# Mutational trials of an antibody Fv against a histidine-containing phosphotransfer protein

The target is a histidine-containing phosphotransfer protein from Fagales, or possibly one domain of it.

Target sequence (residues cited without a prefix): MGQFMQLEQLEDKDNPNFLETLFSLYFDDAPKVIATIEQILMPSEEVLVDFNKLDIKLHRLKGSSASVGANKVLKSVNKALESCKKGDVEGCKAEVEILKEDYNALKNRLQAYLQVSTLSSKCIRTHRKYSG

Starting Fv (heavy chain H:, light chain L:, each numbered sequentially): VH: EVQLQQSGAELVRPGALVKLSCKASGFSITDSLMHWVKQRPEQGLEWIGWIDPEEGHTIYDPRFRGKASITADTSSNTAYLQLSSLTSEDAAVYYCATAIHPFGLAFGYWGQGTTLTVSA VL: DIQMTQSPSSLFASLGGKVTITCKASQDVEEYVAWFQHKPGKGPRLLIHYSSIRAPGIPSRFSGSGSGRDYSFSISNLEPEDIATYYCLQDEDGSTFGGGTKLEIK

The two are predicted to dock like this:
């Protein structure tokens, strides 16, 4: 909630479409990062999971999710990082499935909200729909 | 307002150890990655590594493994860079940086830099 | 280890003109490229991130583009305050700065 209000203030100063740009970047980038994470977690008999690369990608998703206040996604990312530190492939896979569901729910809510804000004042689009 | 305040200039002897600090204000370091960057005179910027202060995870550029150790103290909202076995190659300006602005992109805010001098 | 080859290393331009700086990555960096301005005695300043998105408060005369391995950064309508060294950075896998471009205006 506090970070969302700070983001709104940035939009009012120098970047009038800042929130829309921010969420558009997140919705473009997050599926790419998630797909990479899934590929890392699908080893063959001759290729083991690269936990260092997995850690890097999970931290990227963590940063972008925190920046947009995607708290449910962020919670699952943090749990996946805990499993990654332990080398727990199945734990990572389970949390990745949960974060994908939360990501899709967020995307659906915010796309509908942003379409309404195109017809309404900016303050309507910043209310409460974000917190899930 | 977001601010990164770095510790003052250091003059150290070869072979010594130094610990540089970067105190954040206007945000919690647990909400971001904290990066360290080296700049030698007449040379460009070199990324050293980052820390996730919430979990204590670190990643280093291979050139700095064994040289650099990045830590954080969340209670004082401060990140640290420790450099060991100092040589003349370590004399540089060191910056901390973070990405707390939207989308989590790195290096949105920078500290003012800390000059490290290594002399006999 | 991803290399960023930045060109040119130095550049002279006229006030009001336009300059373009390039960075070539050693592998696909998926648009995770940023551009920075650095002046002596100050910390670097983020100008462009995600290849083409201006940071808050950055004027539209700064622009970036590119994909895959090939990235460009341009400054139009050059002003005296644009005298600086400019760096690209990839952060797809770790972080790697380009070698820098020193811009002088005459």
């Amino acid at each position: 909630m506090g970070q969302f209000m700070q983001l709104e203030q940035l939009e009012d100063k120098d970047n009038p479409n800042f929130l829309e740009t921010l969420f558009s970047l997140y919705f473009d980038d997050a599926p790419k990062v998630i797909a990479t994470i899934e590929q890392i977690l699908m080893p063959s008999e001759e290729v083991l999971v690269d936990f260092n690369k997995l850690d890097i990608k999970l931290h990227r998703l963590k940063g972008s999710s925190a920046s947009v206040g995607a708290n449910k996604v962020l919670k699952s990312v943090n749990k996946a990082l805990e499993s990654c530190k332990k080398g727990d492939v199945e734990g990572c896979k389970a949390e990745v499935e949960i974060l994908k569901e939360d990501y899709n729910a967020l995307k659906n809510r915010l796309q509908a909200y942003l379409q309404v804000s195109t017809l309404s004042s900016k303050c309507i689009r910043t209310h409460r729909k974000y917190s899930g | 307002e977001v601010q990164l305040q770095q510790s003052g200039a250091e003059l150290v002897r070869p072979g010594a150890l130094v610990k540089l600090s970067c105190k954040a204000s206007g945000f919690s370091i647990t909400d971001s990655l904290m990066h360290w960057v080296k700049q030698r005179p007449e040379q460009g910027l070199e990324w050293i590594g980052w820390i996730d202060p919430e979990e204590g995870h670190t990643i280093y550029d291979p050139r700095f493994r064994g040289k650099a150790s990045i830590t954080a103290d969340t209670s004082s909202n401060t990140a640290y860079l420790q450099l060991s076995s100092l040589t003349s190659e370590d004399a540089a300006v060191y910056y901390c940086a973070t990405a707390i602005h939207p989308f989590g992109l790195a290096f949105g805010y920078w500290g003012q830099g800390t000059t490290l001098t290594v002399s006999a | 280890d991803i290399q960023m080859t930045q060109s040119p290393s130095s550049l002279f331009a006229s006030l009001g003109g336009k300059v373009t700086i390039t960075c070539k990555a050693s592998q696909d960096v998926e648009e995770y490229v940023a551009w920075f301005q650095h002046k002596p005695g100050k910390g670097p300043r983020l100008l462009i991130h995600y290849s083409s998105i201006r940071a808050p408060g950055i004027p539209s005369r700064f622009s970036g583009s590119g994909s895959g391995r090939d990235y460009s950064f341009s400054i139009s309508n050059l002003e005296p305050e644009d005298i600086a060294t400019y760096y690209c950075l990839q952060d797809e896998d770790g972080s790697t700065f380009g070698g820098g471009t020193k811009l002088e205006i005459k």

Every structure and every effect on binding described here comes from computation, not from experiment.

## Trial 1: H:Glu55→Asp/H:Phe103→Pro

H:Glu55→Asp/H:Phe103→Pro is evaluated for its effect on binding, and the predicted call is neutral. In CDR-H2, the shorter H:Asp55 loses the packing against Leu81 and only grazes His59 and Lys85. In CDR-H3, proline keeps the phenylalanine's contacts with Leu25 and Ser64 but gives up Tyr26, Asp29 and a backbone hydrogen bond to Ser67. These losses appear to cost little, and the starting design remains the running best.

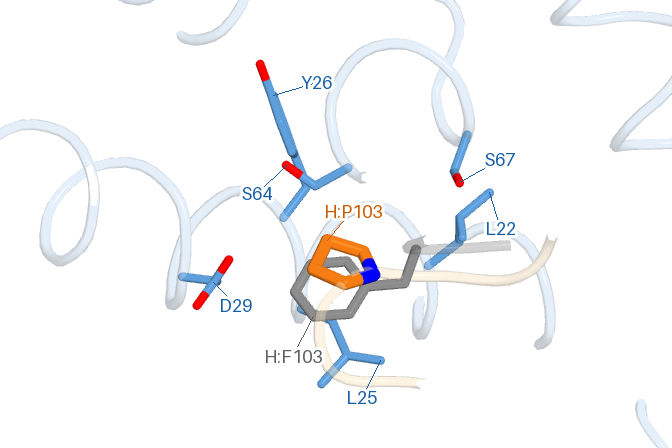
H:Phe103→Pro near Leu25, Tyr26, Asp29 and Ser64, with the old side chain in gray, the new one in orange and target residues in blue. Throughout, dashed lines are the polar contacts of just the one model drawn; the description keeps to bonds found in a majority of the models.

## Trial 2: H:Gly104→Tyr/L:Ile53→Thr

Relative to the running best, H:Gly104→Tyr/L:Ile53→Thr is predicted to favor complex formation. H:Gly104 in CDR-H3 only brushes Gly63, Ser64 and Ser67, whereas tyrosine lies against Leu25 and Ser64 and hydrogen-bonds to the backbone of Leu25 and Tyr26. In CDR-L2, threonine retains the isoleucine's contact with Leu25, and elsewhere L:Glu30 gains a backbone hydrogen bond to Lys32. Filling the space beside the glycine is a plausible explanation, although neither mutation is tested alone. Both are carried forward.

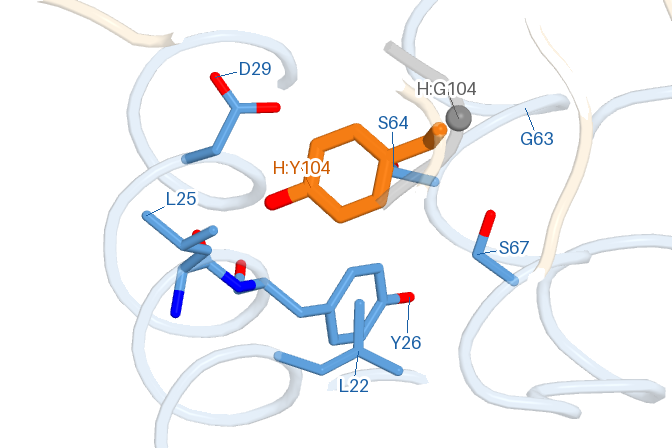
H:Gly104→Tyr with target residues Leu25, Tyr26, Ser64 and Ser67.

## Trial 3: H:His57→Asp/L:Glu92→Asp

Under H:His57→Asp/L:Glu92→Asp, the predicted affinity moves upward. H:His57 in CDR-H2 hydrogen-bonds to the target's Asp55. Its replacement sits close to that like charge but contacts His59 and forms a salt bridge with Lys85, to which H:Glu55 also gains a backbone hydrogen bond. In CDR-L3, L:Asp92 preserves the salt bridge and backbone hydrogen bond to Lys57. Engaging Lys85 may outweigh the repulsion, and both mutations join the running best.

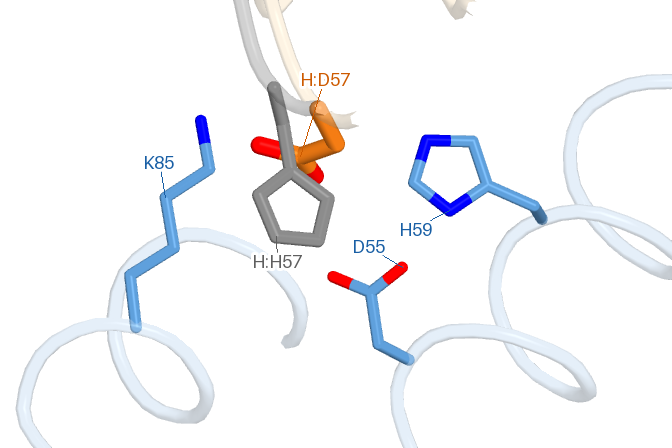
H:His57→Asp with target residues Asp55, His59 and Lys85.

## Trial 4: L:Tyr32→Asn/L:Asp91→Gly

The computed result for L:Tyr32→Asn/L:Asp91→Gly is much weaker binding. L:Tyr32 in CDR-L1 hydrogen-bonds to Asp29 and rests against Arg60, which L:Asp91 in CDR-L3 holds through a salt bridge and a backbone hydrogen bond. The variant adopts a different pose, with only glancing contacts from the asparagine to Ala66 and Leu74 and from the glycine to Leu74. This suggests that the original pair helps to fix the binder's orientation. Neither mutation is kept.

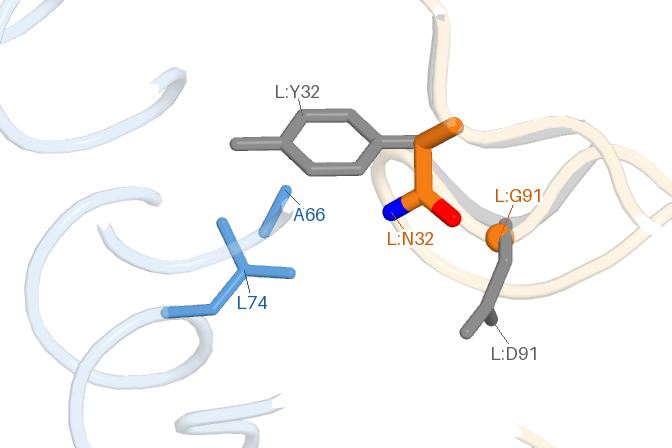
L:Tyr32→Asn/L:Asp91→Gly near Ala66 and Leu74, with the old binder laid onto the new pose.

## Trial 5: H:His101→Phe/H:Tyr104→Phe

The model indicates that H:His101→Phe/H:Tyr104→Phe leaves the interface about as strong as before. In the current running best, both CDR-H3 residues lie against Ser67, and the histidine hydrogen-bonds to its backbone. H:Phe101 instead reaches Leu7 and Leu10, while H:Phe104 meets Leu22, Leu25, Tyr26 and Ser64. The new hydrophobic packing may merely offset lost polar contacts, including the backbone hydrogen bond between H:Glu55 and Lys85. The running best is unchanged.

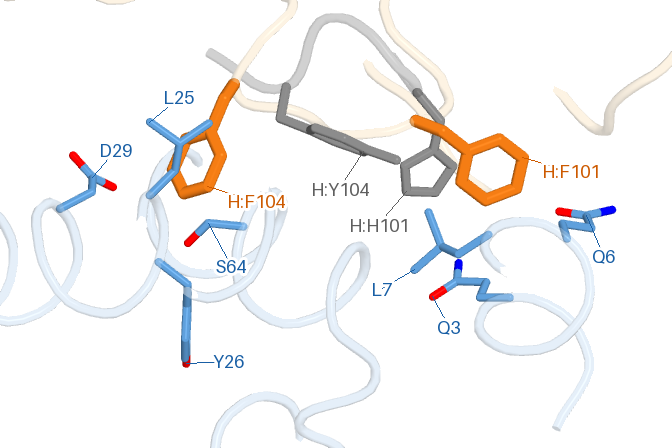
H:His101→Phe/H:Tyr104→Phe with target residues Leu7, Leu25, Tyr26 and Ser64.

## Trial 6: H:Pro102→Leu/L:Asp93→Thr

After H:Pro102→Leu/L:Asp93→Thr, the expected affinity is lower. H:Pro102 in CDR-H3 sits against Phe18, whereas leucine only skims Ser67. In CDR-L3, threonine turns a marginal contact with Ile56 into closer packing. Leucine may fit the heavy-chain loop poorly, but the two effects are not separated, and both mutations are dropped.

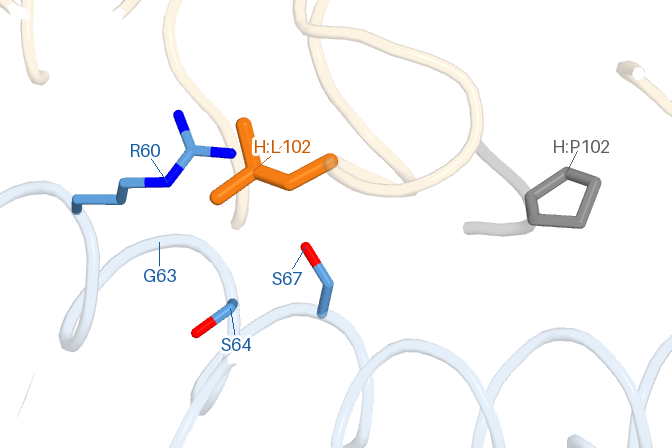
H:Pro102→Leu near Arg60, Ser64 and Ser67, with the old binder laid onto the new pose.

## Trial 7: H:His101→Leu/L:Tyr32→Trp

The predicted call on binding for H:His101→Leu/L:Tyr32→Trp is strongly unfavorable. The mutations remove the histidine that bonds to the Ser67 backbone and the tyrosine that contacts Asp29 and Arg60. The variant cannot be placed reliably on the target, so its contacts are unknown. Tryptophan is bulkier than tyrosine and lacks its hydroxyl, and together with trial 4 this suggests, without proving, that L:Tyr32 matters. The running best stands.

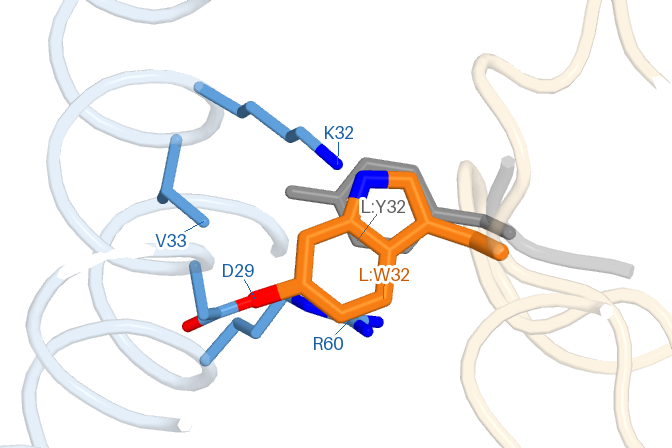
L:Tyr32→Trp with target residues Asp29, Lys32, Val33 and Arg60.

## Trial 8: H:His101→Phe/L:Glu30→Gly

Relative to the running best, H:His101→Phe/L:Glu30→Gly seems to leave modelled complex formation unaffected. Phenylalanine stays against Ser67 and trades the histidine's hydrogen bond for contacts with Leu7 and Leu10. In CDR-L1, the backbone hydrogen bond to Lys32 fades to a slight touch. The gains and losses may balance, and neither mutation is retained.

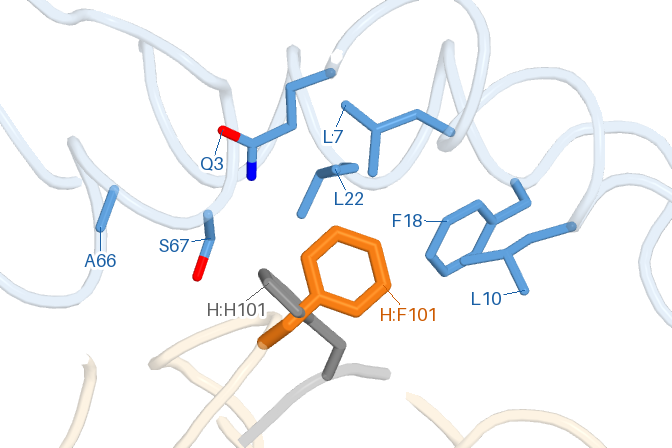
H:His101→Phe with target residues Leu7, Leu10, Phe18 and Ser67.

## Trial 9: H:Trp50→Asn/H:Tyr104→Ile/L:Asp92→Ser

Under H:Trp50→Asn/H:Tyr104→Ile/L:Asp92→Ser, the computed affinity moves downward. H:Trp50 in CDR-H2 packs against His59, while asparagine makes no lasting contact. H:Ile104 meets Leu22 instead of Ser67, and L:Ser92 gives up the bonds to Lys57, only grazing Ile56 and Arg60. L:Glu30 switches from Lys32 to Lys57, H:Phe103 gains Leu25, and H:Ile59 loses Ile56. Lost aromatic surface and lost charge could each contribute, and the variant is set aside.

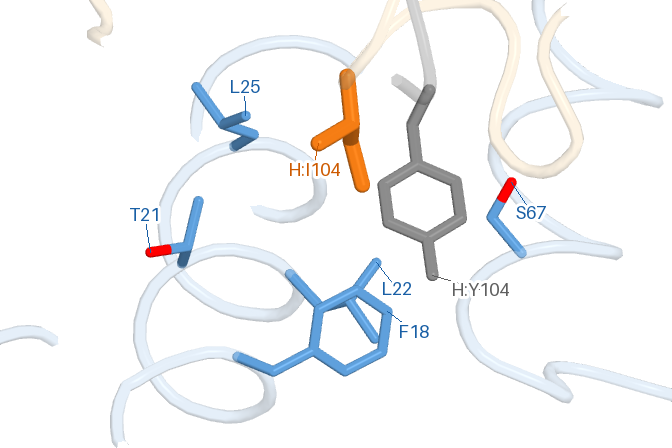
H:Tyr104→Ile with target residues Phe18, Leu22, Leu25 and Ser67.

## Trial 10: H:Pro102→Thr/H:Phe103→Pro/L:Asp93→Tyr

For H:Pro102→Thr/H:Phe103→Pro/L:Asp93→Tyr, the computation gives tighter binding. H:Phe103 has no stable contact in the running best, whereas proline fits against Leu22 and Ser64 and forms a backbone-to-backbone hydrogen bond with Ser64. H:Thr102 gives up Phe18 and only brushes Ser67. L:Tyr93 spreads over Lys53, Ile56 and Lys57, where aspartate scarcely reaches Ile56.

An aromatic ring suits the isoleucine and the aliphatic stems of the lysines, and proline may stiffen CDR-H3 in a useful shape. Because that proline also appears in the neutral trial 1, any benefit from it may depend on context. All three mutations are carried forward.

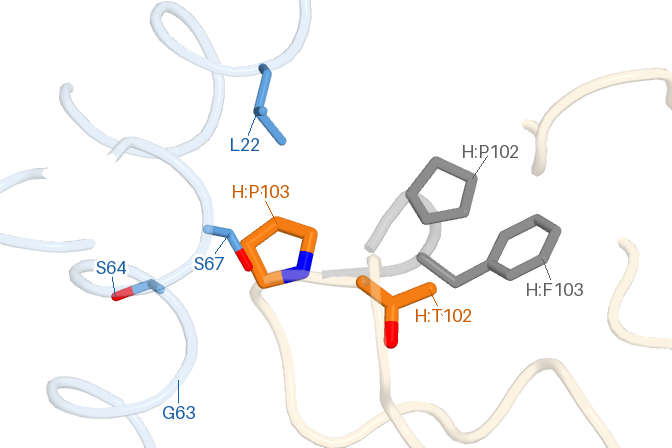
H:Pro102→Thr/H:Phe103→Pro near Leu22, Gly63, Ser64 and Ser67, with the old binder laid onto the new pose.

## Trial 11: H:Glu54→Asp/L:Glu30→Gly/L:Gly94→Tyr

According to the model, H:Glu54→Asp/L:Glu30→Gly/L:Gly94→Tyr leaves interface strength essentially intact. H:Asp54 in CDR-H2 keeps the salt bridge with Lys62, and L:Gly30 keeps the backbone hydrogen bond to Lys32. In CDR-L3, tyrosine firms up the glycine's faint contact with Ile56 and hydrogen-bonds to Asn52. However, L:Tyr93 loses Lys57 and H:Leu33 loses His59, which may cancel the gain. The mutations are not adopted.

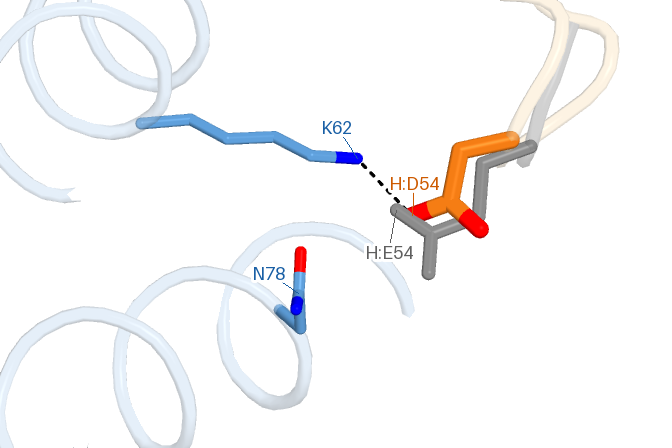
H:Glu54→Asp with target residues Lys62 and Asn78.

## Trial 12: L:Glu30→Gly/L:Gly94→Tyr

After L:Glu30→Gly/L:Gly94→Tyr, the predicted affinity is about the same. L:Tyr94 again engages Asn52 and Ile56 while L:Tyr93 again loses Lys57, so the adjacent rings may compete. L:Gly30 releases Lys32, and H:Asp57 leaves His59. Comparison with trial 11 implies that H:Glu54→Asp has little effect in this background. The running best stays.

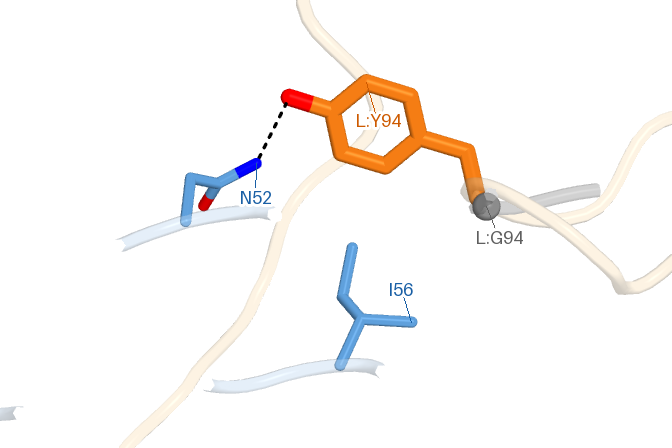
L:Gly94→Tyr with target residues Asn52 and Ile56.

## Trial 13: H:Glu55→Leu/H:His101→Phe

H:Glu55→Leu/H:His101→Phe is evaluated for binding, and the computed call is strongly unfavorable. Leucine exchanges salt bridges with Lys62 and Lys85, and a backbone hydrogen bond to Lys85, for packing against Asn78 and Leu81. H:Phe101 makes a backbone hydrogen bond to Ser67, where the histidine now has no persistent contact. H:Pro103 gains Leu25, but CDR-L1 loses its bonds to Lys32 and its packing against Asp29. Removing an acid between two lysines is a plausible cause, though not an isolated one. Both mutations are discarded.

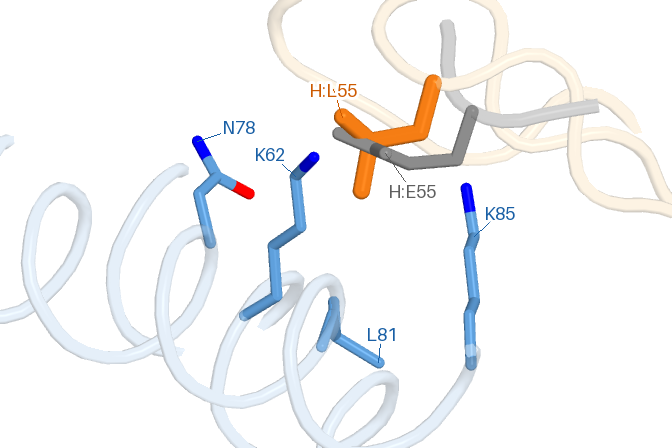
H:Glu55→Leu with target residues Lys62, Asn78, Leu81 and Lys85.

## Trial 14: H:Glu54→Asp/L:Glu30→Gly/L:Arg54→Leu

Relative to the running best, H:Glu54→Asp/L:Glu30→Gly/L:Arg54→Leu is predicted to disfavor complex formation sharply. H:Asp54 still pairs with Lys62, but L:Gly30 and L:Glu31 lose their bonds to Lys32. The hydrogen bond between L:Tyr50 and Asp28 also disappears, as does the backbone bond between L:Asp91 and Arg60. Neither L:Arg54 nor L:Leu54 in CDR-L2 contacts the target steadily. Since trial 11 tolerates the other two mutations, albeit alongside L:Tyr94, the leucine may disturb the light chain indirectly. None is kept.

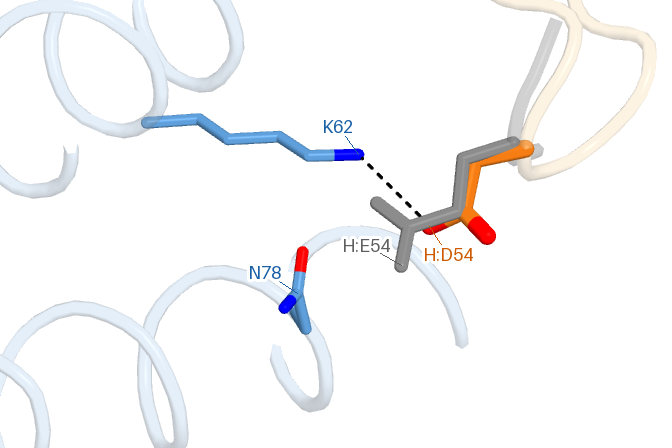
H:Glu54→Asp beside the target's Lys62 and Asn78.

## Trial 15: H:Glu54→Asp/H:His101→Phe

Under H:Glu54→Asp/H:His101→Phe, the modelled affinity moves far downward. H:Asp54 retains the Lys62 salt bridge, and phenylalanine, unlike the histidine, reaches Leu10, Phe18 and Ser67. L:Tyr50 gains packing against Lys32, but H:Asp57 loses its packing against His59 and Lys85, and H:Glu55 loses its backbone bond to Lys85. CDR-H2 may loosen, yet the contacts do not fully explain so large a drop from mutations that each appear in neutral trials. The running best is unchanged.

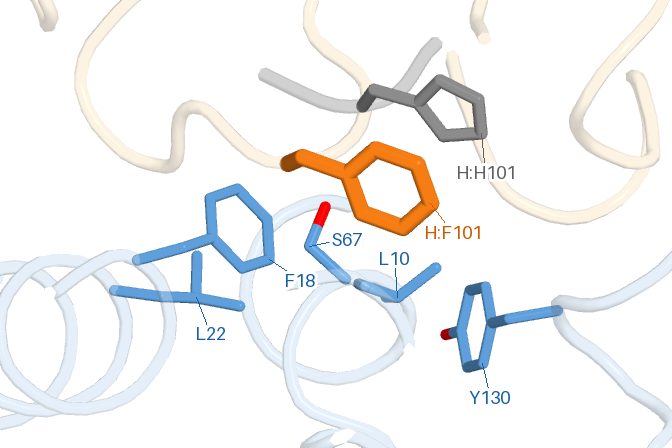
H:His101→Phe with target residues Leu10, Phe18, Leu22 and Ser67.

## The overall best design

The design from trial 10 is the overall best and is predicted to bind far better than the start. It carries H:His57→Asp/H:Pro102→Thr/H:Phe103→Pro/H:Gly104→Tyr and L:Ile53→Thr/L:Glu92→Asp/L:Asp93→Tyr, and its interface is modelled with confidence.

Final sequence: VH: EVQLQQSGAELVRPGALVKLSCKASGFSITDSLMHWVKQRPEQGLEWIGWIDPEEGDTIYDPRFRGKASITADTSSNTAYLQLSSLTSEDAAVYYCATAIHTPYLAFGYWGQGTTLTVSA VL: DIQMTQSPSSLFASLGGKVTITCKASQDVEEYVAWFQHKPGKGPRLLIHYSSTRAPGIPSRFSGSGSGRDYSFSISNLEPEDIATYYCLQDDYGSTFGGGTKLEIK

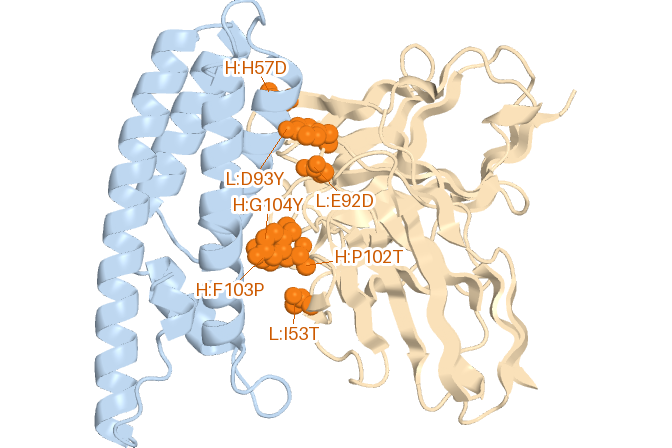
The final complex, with the target in pale blue, the binder in pale orange and side chains that differ from the start as orange spheres.

## What this target wants from a binder

The predictions favor acidic side chains facing the target's basic residues: H:Asp52, H:Glu54 and H:Glu55 at Lys62, H:Glu55 and H:Asp57 at Lys85, L:Glu31 at Lys32, L:Asp91 at Arg60, and L:Asp92 at Lys57. They also favor aromatic rings against the helices, with H:Trp50 on Ile56 and His59, H:Tyr104 and L:Tyr50 on Leu25, L:Tyr32 on Asp29 and Arg60, and L:Tyr93 across Lys53, Ile56 and Lys57. Beside H:Thr102, a compact H:Pro103 suits the surface at Leu22 and Ser64.

The predictions disfavor combinations that replace L:Tyr32 or H:Trp50, remove the charge of H:Glu55, L:Asp91 or L:Asp92, or introduce H:Leu102 or L:Leu54, although none of these changes is tested alone. Extra contacts are not sufficient: variants with L:Tyr94 bring no predicted gain, and those with H:Phe101 are neutral on the earlier background and far worse on the final one.